The target was a carrier domain-containing protein from Streptomyces sp. CB02959, and the sequence used may represent a single domain of it. The binder was an antibody Fv.

Target sequence: MNSVEDLCGVIGGKITWGRGEDPQQLTADTPLLEMGLLDSLAIMEIISALANEHDVELPDTEVVAANFRTPKALWAVIEGLSAGARK

Starting Fv: VH: QVQLQQSGAELVRPGTSVKISCKASGYTYNLYIFGWVKQRPGHGLEWIGDIDVFLEAANYNEKFKGKATLTADTSSSTAYMQLSSLTSEDSAVYFCATRSLNSLYWGQGTTLTVSS VL: DIQMTQSSSSFSVSLGDRTTITCKASEDINNRLAWFQQKPGNAPRLLISGASNLQTGVPSRFSGSGSGKDYTLSITSLQTEDVATYYCQQYYDKIYTFGGGTKLEIK

Computed backbone of the complex, before any changes:
């Protein structure tokens, strides 16, 4: 996992896209929760994909709604995991 | 393997309210969406609504707006359904259900009897 | 809300026979359809999701088909344990709705 764009790919793959929704419009700033694009099941699938397919294990304390509001918010957590290794 | 435990049977009078609980175990993230289903003899299954515990968001079948109120306690992984202004039409078995990644889990059912 | 109609409320069938149960949606639900089995005194059991995806542990004599508004559950070689009420459910909309149910009985 090397960029927020890689993360957008993972997130977009777990969204059930409805009528009139365009997956290609997903960006780092997309308001995922406000637009109703994610629910708890989609979030669980994202967490599972990050762990199993991308070797990114989110701490339980980081599994909160604020961190799933946008791809950018989740990306900041993922980057902090790498930086946290220096704490 | 999620397990759902519902609160026990209720016998109540018309015009009162009741609160039915559904407690989940098996996950640490509280990523539950609890659906609620009503079953009366001769009426089959009716989906009342659902509540996402993590997002604290509920959706209701229009038929049950004003009758049912769905809430949740994130810290205990427990969903609640309050039924108000009870009548004999509310006598039924009520189920909660939740979906895991590959499975759907059901509570054991809660029988509500509304009797004068 | 999307209305789900199961036109037959009950069937009487012989053991070993093939039977089908139909379900019609009031609008296109894009194969977001589930089939449930329920026996008296029990919670429903999920048999099929996505119109045709058989769930783990469900016997292969169960199958689902259909698209758009029209869906079918098939049971080949009916067994005694298949006597139950069967419900279709759409999950295309955020609020799920069920069909009225179809009860299978033994002749």
């Amino acid at each position: 996992m090397n960029s927020v764009e890689d993360l957008c790919g993972v997130i977009g793959g777990k969204i059930t896209w409805g009528r009139g929704e365009d997956p290609q419009q997903l960006t780092a700033d997309t308001p995922l929760l406000e637009m109703g694009l994610l629910d708890s099941l989609a979030i669980m699938e994202i967490i599972s994909a990050l762990a199993n397919e991308h070797d990114v294990e989110l701490p339980d304390t980081e599994v909160v709604a604020a961190n799933f509001r946008t791809p950018k918010a989740l990306w900041a957590v993922i980057e902090g995991l790498s930086a946290g290794a220096r704490k | 393997q999620v397990q759902l435990q519902q609160s026990g049977a209720e016998l109540v009078r018309p015009g009162t309210s009741v609160k039915i609980s559904c407690k989940a175990s098996g996950y640490t993230y509280n990523l539950y969406i609890f659906g609620w289903v009503k079953q009366r003899p001769g009426h089959g299954l009716e989906w009342i609504g659902d509540i996402d515990v993590f997002l604290e968001a509920a959706n209701y079948n229009e038929k049950f707006k004003g009758k049912a109120t769905l809430t949740a306690d994130t810290s205990s992984s427990t969903a609640y359904m309050q039924l108000s202004s009870l009548t004999s039409e509310d006598s039924a078995v009520y189920f909660c259900a939740t979906r895991s990644l590959n499975s759907l889990y059901w509570g054991q059912g809660t029988t509500l009897t509304v009797s004068s | 809300d999307i209305q789900m109609t199961q036109s037959s409320s009950s069937f009487s069938v012989s053991l070993g026979d093939r039977t089908t149960i139909t379900c019609k949606a009031s609008e296109d639900i894009n194969n977001r359809l589930a089939w449930f089995q329920q026996k008296p005194g029990n919670a429903p059991r999920l048999l099929i999701s996505g119109a045709s995806n058989l769930q783990t542990g469900v016997p292969s004599r169960f199958s689902g088909s259909g698209s758009g508004k029209d869906y079918t559950l098939s049971i080949t070689s009916l067994q005694t344990e298949d006597v139950a009420t069967y419900y279709c459910q759409q999950y295309y909309d955020k609020i799920y709705t069920f069909g009225g149910g179809t009860k299978l009985e033994i002749k």

The site comprised target helix residues, including Leu33, Ser40, Leu41, Ile43, Met44 and Ala65, and loop residues, including Trp17 to Arg19, Asp39, Val63 and Val64. Numbering is sequential along each chain and follows no antibody scheme. All structures and effects on binding were computed from a prediction model's assessment of the interface, and none was measured. Each candidate was compared with its parent sequence, the best design at that point.

## Candidate 1: CDR-H2 and CDR-H3

Heavy-chain Phe54Met with Leu101Arg scored above the starting Fv and became the parent sequence. Met54 kept the phenylalanine's contacts with target Ile43 and Val63 but lost Val64 and Ala65. Leu101 had rested against target Met44 and Glu45, whereas Arg101 only grazed Leu41 and Glu45. Elsewhere, heavy-chain Leu55 reached target Ala65, and light-chain Ile2 reached target Arg19. The reduced packing at the substituted positions did not explain the gain.

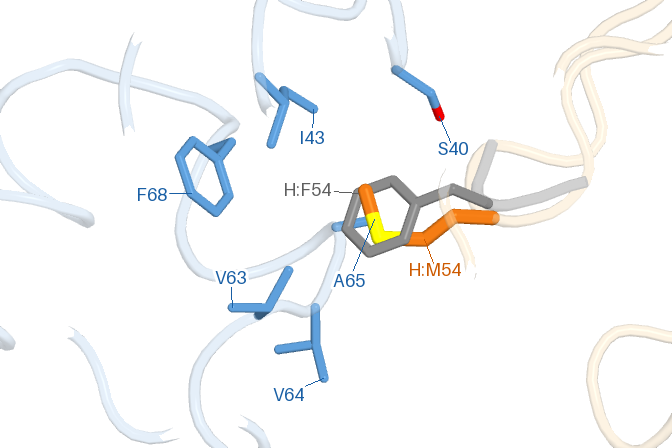
Heavy-chain Phe54Met near target Ile43, Val63, Val64 and Ala65, with the old side chain gray, the new one orange and target residues blue. The close-ups each come from a single predicted structure, whose polar contacts are dashed; some don't hold up in repeat predictions, and the text doesn't count them.

## Candidate 2: CDR-H1

Heavy-chain Leu31Phe scored level with the parent sequence and was not retained. Leu31 had no consistent contact, while the larger ring reached target Ser40, Met44 and Val63. Heavy-chain Arg101 also met target Met44, but the added packing brought no predicted benefit.

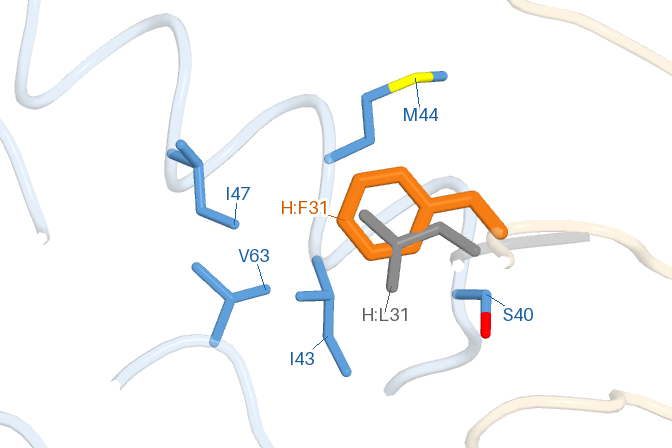
Heavy-chain Leu31Phe with target Ser40, Met44 and Val63.

## Candidate 3: CDR-L3

Light-chain Tyr92Trp was expected to enhance affinity and was carried forward. Tyrosine had lain against target Arg19. Tryptophan covered Gly18 as well, and its backbone hydrogen-bonded to that of Arg19. Light-chain Lys94 gained a salt bridge to target Glu21. The broader ring may have helped seat the two loops together.

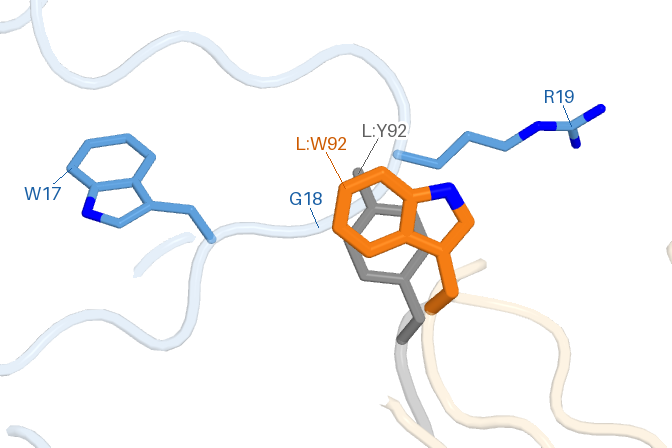
Light-chain Tyr92Trp beside target Trp17, Gly18 and Arg19, with the old binder overlaid on the new pose.

## Candidate 4: CDR-H3

Heavy-chain Asn102Thr left predicted affinity essentially unchanged, so the parent sequence stood. Neither polar side chain engaged the target consistently. Heavy-chain Leu55 lost contact with target Ile43 at no evident cost.

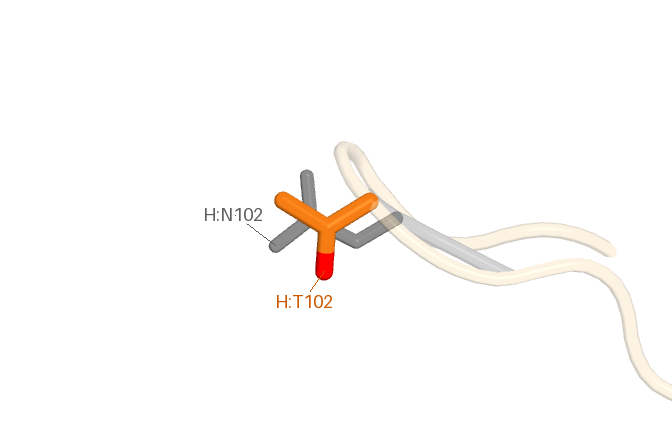
Heavy-chain Asn102Thr, with no target residue near enough to draw.

## Candidate 5: the heavy-chain loops

Heavy-chain Leu31Phe, Met54Phe, Ala57Lys and Ser100Thr together scored above the parent sequence, and all were kept. Phe31 again reached target Ser40, Met44 and Val63. The restored Phe54 added target Ala65 to the Ser40, Ile43, Val63 and Val64 contacts that methionine made in the parent. Lys57, unlike alanine, brushed target Leu33 and Gly36, while Thr100 remained at the edge of target Leu41. Fuller aromatic coverage of the hydrophobic surface was a plausible cause, although no substitution was isolated and Leu31Phe alone had been neutral.

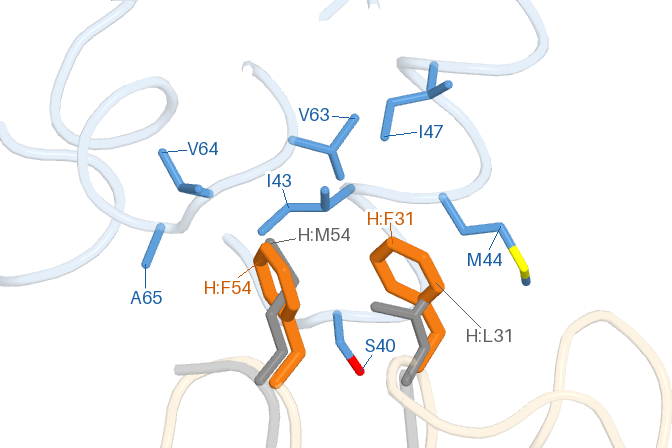
Heavy-chain Met54Phe and Leu31Phe with target Ser40, Ile43, Met44 and Val63 to Ala65.

## Candidate 6: CDR-H1 and CDR-H2

Heavy-chain Tyr32Ser with Leu55Tyr scored far below the parent sequence and was discarded. Heavy-chain residue 32 only skimmed target Ser40 in either form. Leu55 had fitted against target Leu33, Asp39 and Ile43; tyrosine kept only Leu33 and hydrogen-bonded to the Leu38 backbone. The ring may have suited this space poorly, but the pair did not separate the two effects.

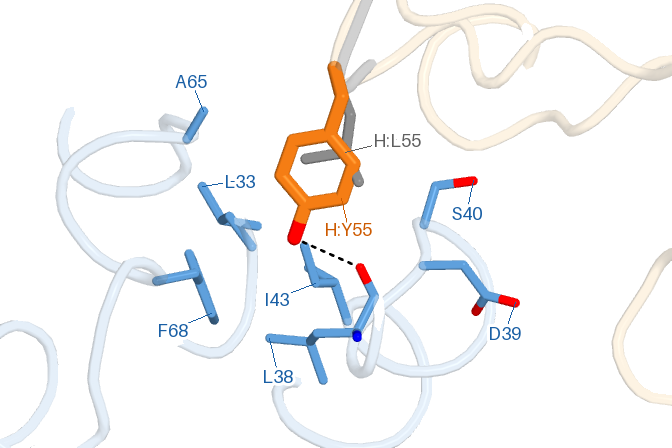
Heavy-chain Leu55Tyr among target Leu33, Leu38, Asp39 and Ile43.

## Candidate 7: CDR-H1 and CDR-L2

Combining heavy-chain Tyr29Phe and Tyr32Ala with light-chain Asn53Thr was expected to enhance affinity, and this became the parent sequence. None of the new residues held a target contact, and of the old ones only Tyr32 had grazed target Ser40. Heavy-chain Ile33 gained packing against target Ser40, while heavy-chain Leu55 lost target Ile43. The benefit may have been indirect, perhaps through a resettling of CDR-H1.

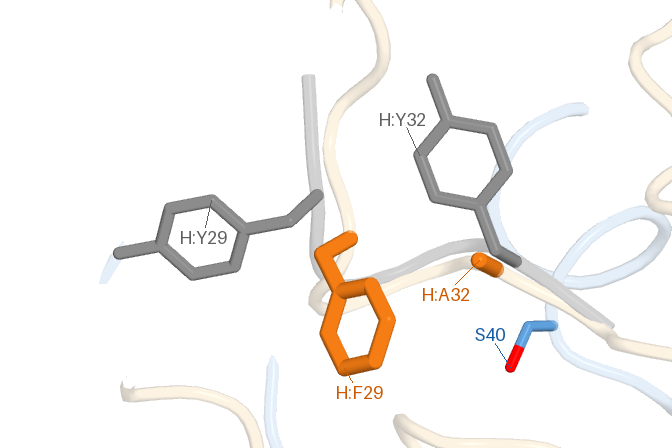
Heavy-chain Tyr32Ala and Tyr29Phe with target Ser40.

## Candidate 8: the heavy-chain loops

With heavy-chain Ile33Arg, Asp52Ser and Arg99Trp, the Fv scored far below the parent sequence and was dropped. Ile33 had covered target Asp39, Ser40 and Leu41, Asp52 had hydrogen-bonded to target Ser40, and Arg99 had paired with target Asp39 while contacting Leu41. The candidate could not be placed reliably, so its contacts were unknown. Altering so much around one short target segment probably disrupted its recognition.

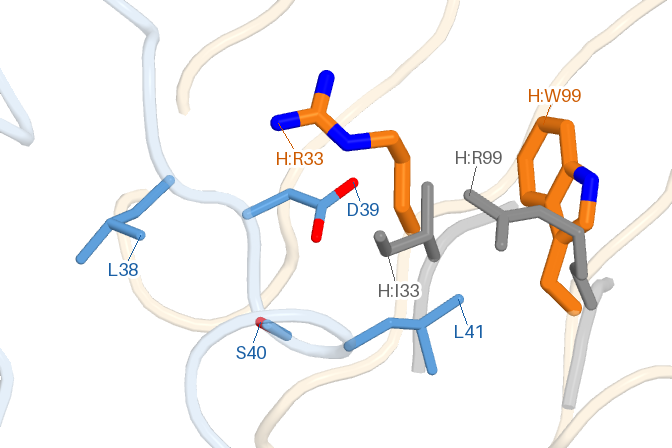
Heavy-chain Ile33Arg and Arg99Trp overlaid on the earlier pose, near target Leu38 to Leu41.

## Candidate 9: CDR-H3 and CDR-L3

Heavy-chain Arg99Val and Arg101Trp plus light-chain Asp93Gln were expected to reduce affinity sharply and were not kept. The neutral replacements removed the salt bridges from Arg99 to target Asp39 and from Asp93 to target Arg19. Trp101 lay against target Glu45 and removed a positive charge near target Lys14. Light-chain Arg32 and Trp92 also lost their hydrogen bonds to the target backbone at Trp17 and Arg19. These polar losses likely outweighed any relief of repulsion.

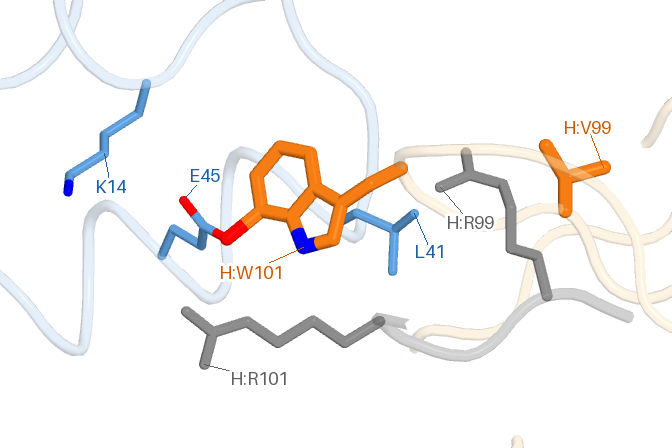
Heavy-chain Arg101Trp and Arg99Val with target Lys14, Leu41 and Glu45, the old binder overlaid on the new pose.

## Candidate 10: CDR-H2

On its own, heavy-chain Leu55Tyr scored far below the parent sequence, which was retained. Tyrosine kept leucine's contacts with target Leu33 and Asp39 and added Ile43 and Ala65. Heavy-chain Phe31 replaced Ile33 against target Ser40, and light-chain Lys94 hydrogen-bonded to the target Met35 backbone. Despite its wider contacts, the ring may have crowded the neighboring interface.

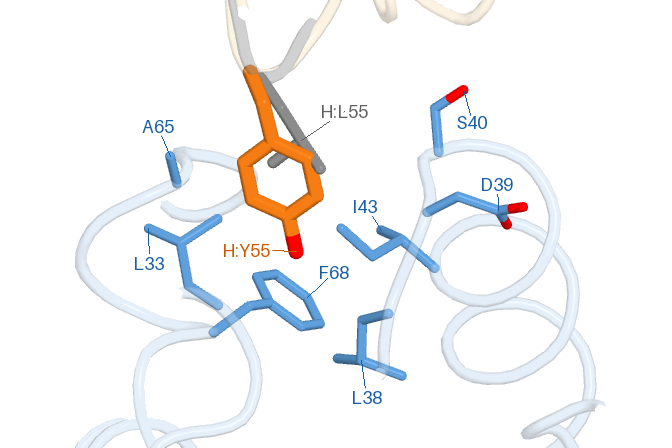
Heavy-chain Leu55Tyr with target Leu33, Asp39, Ile43 and Ala65.

## Candidate 11: CDR-H2

Heavy-chain Phe54Asp was expected to reduce affinity greatly and was rejected. Phenylalanine had spanned target Ile43, Val63, Val64 and Ala65, whereas aspartate met only Ala65 in a different binding pose. A short, charged side chain is costly to bury and was presumably a poor match for this nonpolar patch.

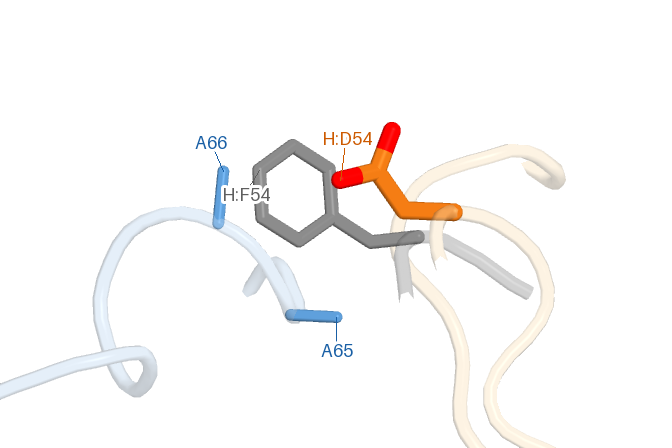
Heavy-chain Phe54Asp near target Ala65 and Ala66, with the old binder overlaid on the new pose.

## Candidate 12: CDR-H3, CDR-L1 and CDR-L3

Heavy-chain Arg99Lys and Arg101Leu with light-chain Arg32Gln and Trp92Tyr scored on a par with the parent sequence and were not adopted. Lys99 kept target Leu41 but lost the Asp39 salt bridge. Leu101 removed the charge near target Lys14 and contacted Leu41, Met44 and Glu45, possibly offsetting that loss. Both light-chain replacements preserved the existing contacts with target Trp17 to Arg19, including the backbone hydrogen bonds.

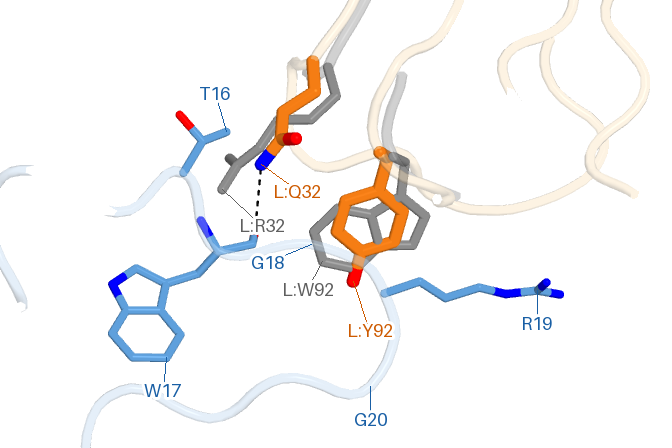
Light-chain Trp92Tyr and Arg32Gln along target Thr16 to Gly20.

## Candidate 13: CDR-H1, CDR-H2 and CDR-L1

Heavy-chain Phe31His and Asp52Asn, together with light-chain Glu27Asp and Arg32Lys, scored far below the parent sequence and were set aside. In the parent, Phe31 contacted target Met44 and Val63, Asp52 bonded to target Ser40, Glu27 paired with target Arg19, and Arg32 bonded to the target Trp17 backbone. No dependable binding geometry emerged for the candidate. Even conservative exchanges alter reach, charge or hydrogen bonding, but the loss could not be assigned to any one of them.

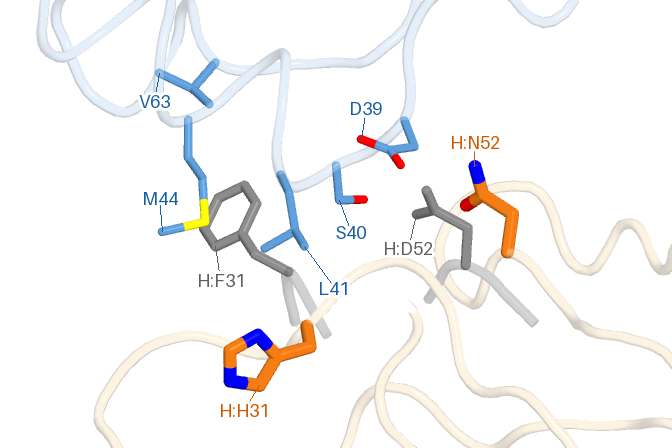
Heavy-chain Phe31His and Asp52Asn overlaid on the earlier pose, with target Ser40, Met44 and Val63.

## Candidate 14: CDR-L3

Light-chain Trp92Asp was expected to reduce affinity substantially, and tryptophan stayed. Aspartate still touched target Arg19 but lost the Gly18 packing and the backbone hydrogen bond. Neighboring light-chain Asp93 lost its salt bridge to target Arg19, although heavy-chain Phe31 gained target Ser40 and Ile47. The target loop appeared to favor an aromatic surface here over another negative charge.

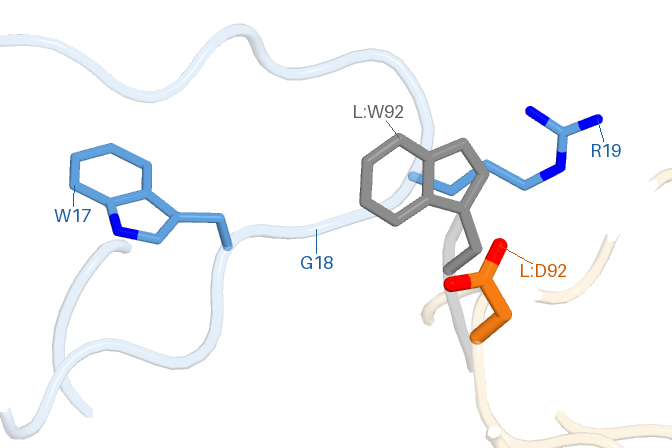
Light-chain Trp92Asp beside target Trp17, Gly18 and Arg19.

## Candidate 15: CDR-H2

The single substitution heavy-chain Asp52Ser scored far below the parent sequence and was discarded. Aspartate had hydrogen-bonded to both the backbone and side chain of target Ser40, while serine held no lasting contact. The pose shifted: heavy-chain Ile33 left target Asp39 and Ser40, and heavy-chain Phe31 exchanged target Met44 for Ile43, Val64 and Ala65. This suggested that the carboxylate kept the interface in register, and its removal may also have contributed in candidates 8 and 13.

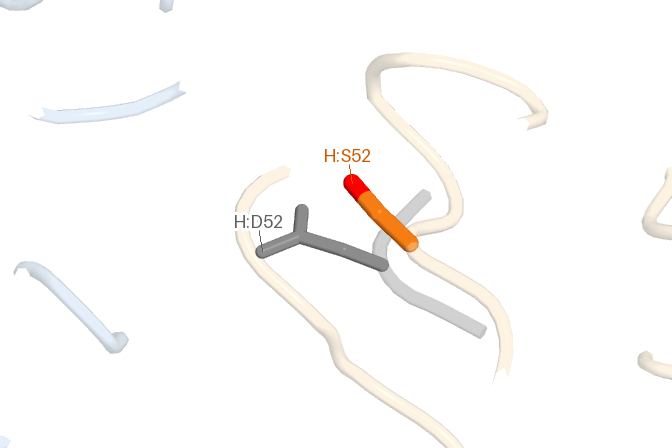
Heavy-chain Asp52Ser, with the old binder overlaid on the new pose and no target residue near enough to draw.

## Candidate 16: CDR-H2 and CDR-H3

For heavy-chain Phe54Tyr, Arg99Gly and Arg101Lys, a large reduction in affinity was expected, and the parent sequence stood. The Fv bound in another pose, with Tyr54 leaving target Ile43, Val63 and Val64 to lie against Ala65, Ala66 and Arg69. Gly99 lacked the salt bridge to target Asp39, though its backbone bonded to Ser40. Lys101 lay against target Ile47 and Val63, paired with Asp60 and bonded to the Leu58 backbone. These new interactions apparently could not replace the original arrangement.

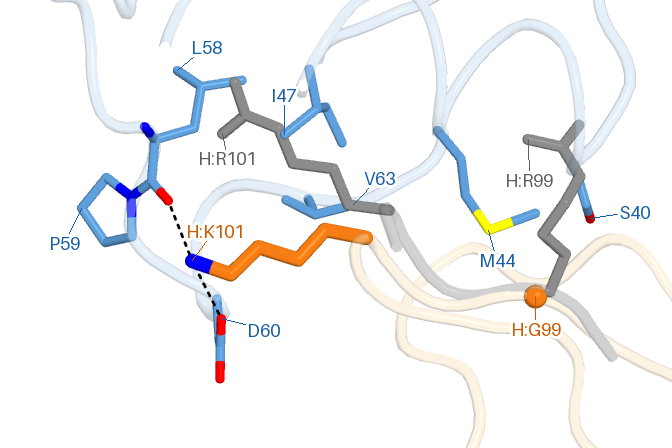
Heavy-chain Arg101Lys and Arg99Gly with target Ser40, Ile47, Leu58, Asp60 and Val63, the old binder overlaid on the new pose.

## Candidate 17: CDR-H2

Heavy-chain Leu55Phe scored far below the parent sequence, so leucine remained. The ring added target Leu38, Ile43 and Ala65 to the existing Leu33 and Asp39 contacts. Because phenylalanine fared like tyrosine, aromatic bulk or shape was a likelier cause than the tyrosine hydroxyl.

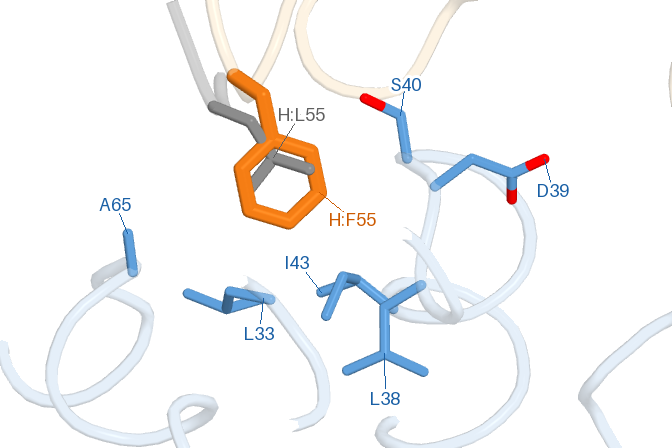
Heavy-chain Leu55Phe among target Leu33, Leu38, Asp39, Ile43 and Ala65.

## Candidate 18: CDR-H3 and CDR-L3

Heavy-chain Arg99Lys and Arg101Leu with light-chain Trp92Tyr scored about the same as the parent sequence and did not replace it. Lys99 again lost the salt bridge to target Asp39, Leu101 covered target Leu41, Met44 and Glu45, and Tyr92 preserved tryptophan's contacts. Heavy-chain Phe31 gained target Ser40. Comparison with candidate 12 implied that light-chain Arg32Gln mattered little in this background.

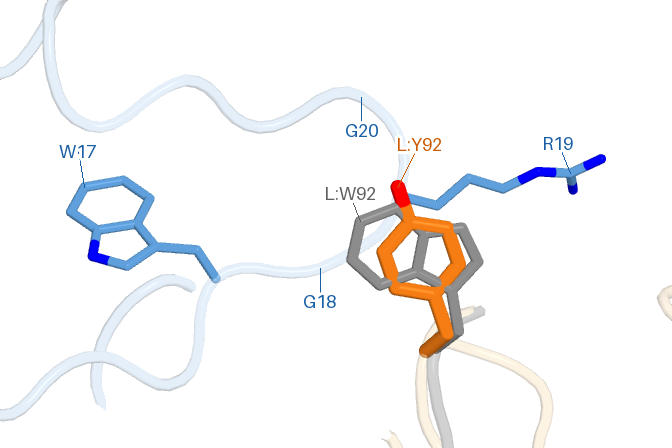
Light-chain Trp92Tyr along target Trp17 to Gly20.

## The resulting design and the target's preferences

Candidate 7 was the best design, scoring far above the start with a confidently predicted interface. It carried heavy-chain Tyr29Phe, Leu31Phe, Tyr32Ala, Ala57Lys, Ser100Thr and Leu101Arg, and light-chain Asn53Thr and Tyr92Trp.

Final Fv: VH: QVQLQQSGAELVRPGTSVKISCKASGYTFNFAIFGWVKQRPGHGLEWIGDIDVFLEKANYNEKFKGKATLTADTSSSTAYMQLSSLTSEDSAVYFCATRTRNSLYWGQGTTLTVSS VL: DIQMTQSSSSFSVSLGDRTTITCKASEDINNRLAWFQQKPGNAPRLLISGASTLQTGVPSRFSGSGSGKDYTLSITSLQTEDVATYYCQQYWDKIYTFGGGTKLEIK

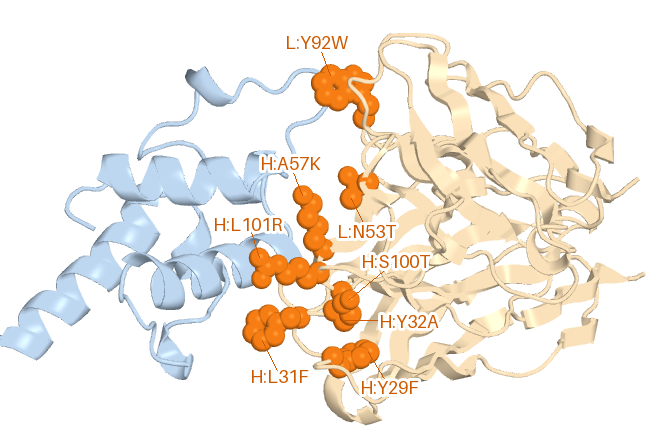
The final complex, with the target pale blue, the binder pale orange and side chains that differ from the start as orange spheres.

On the heavy chain, the predictions favored Asp52 hydrogen-bonded to target Ser40, Phe54 on the hydrophobic patch of target Ile43 and Val63 to Ala65, and aliphatic Leu55 against target Leu33 and Asp39. Heavy-chain Phe31 and Ile33 extended the nonpolar packing, though their individual benefit was not established. A long, positive side chain appeared preferable at heavy-chain 99, near target Asp39 and Leu41, and arginine or leucine was accommodated at heavy-chain 101, but both positions changed only in combinations.

On the light chain, the predictions favored an aromatic residue at 92 against target Gly18 and Arg19, with tryptophan ahead of tyrosine in the only direct comparison. Acidic light-chain residues 27 and 93 paired with target Arg19, and arginine or glutamine at light-chain 32 bonded to the target Trp17 backbone. The clearest changes to avoid were removing the heavy-chain Asp52 carboxylate, placing an aromatic ring at heavy-chain 55, and putting aspartate at heavy-chain 54 or light-chain 92.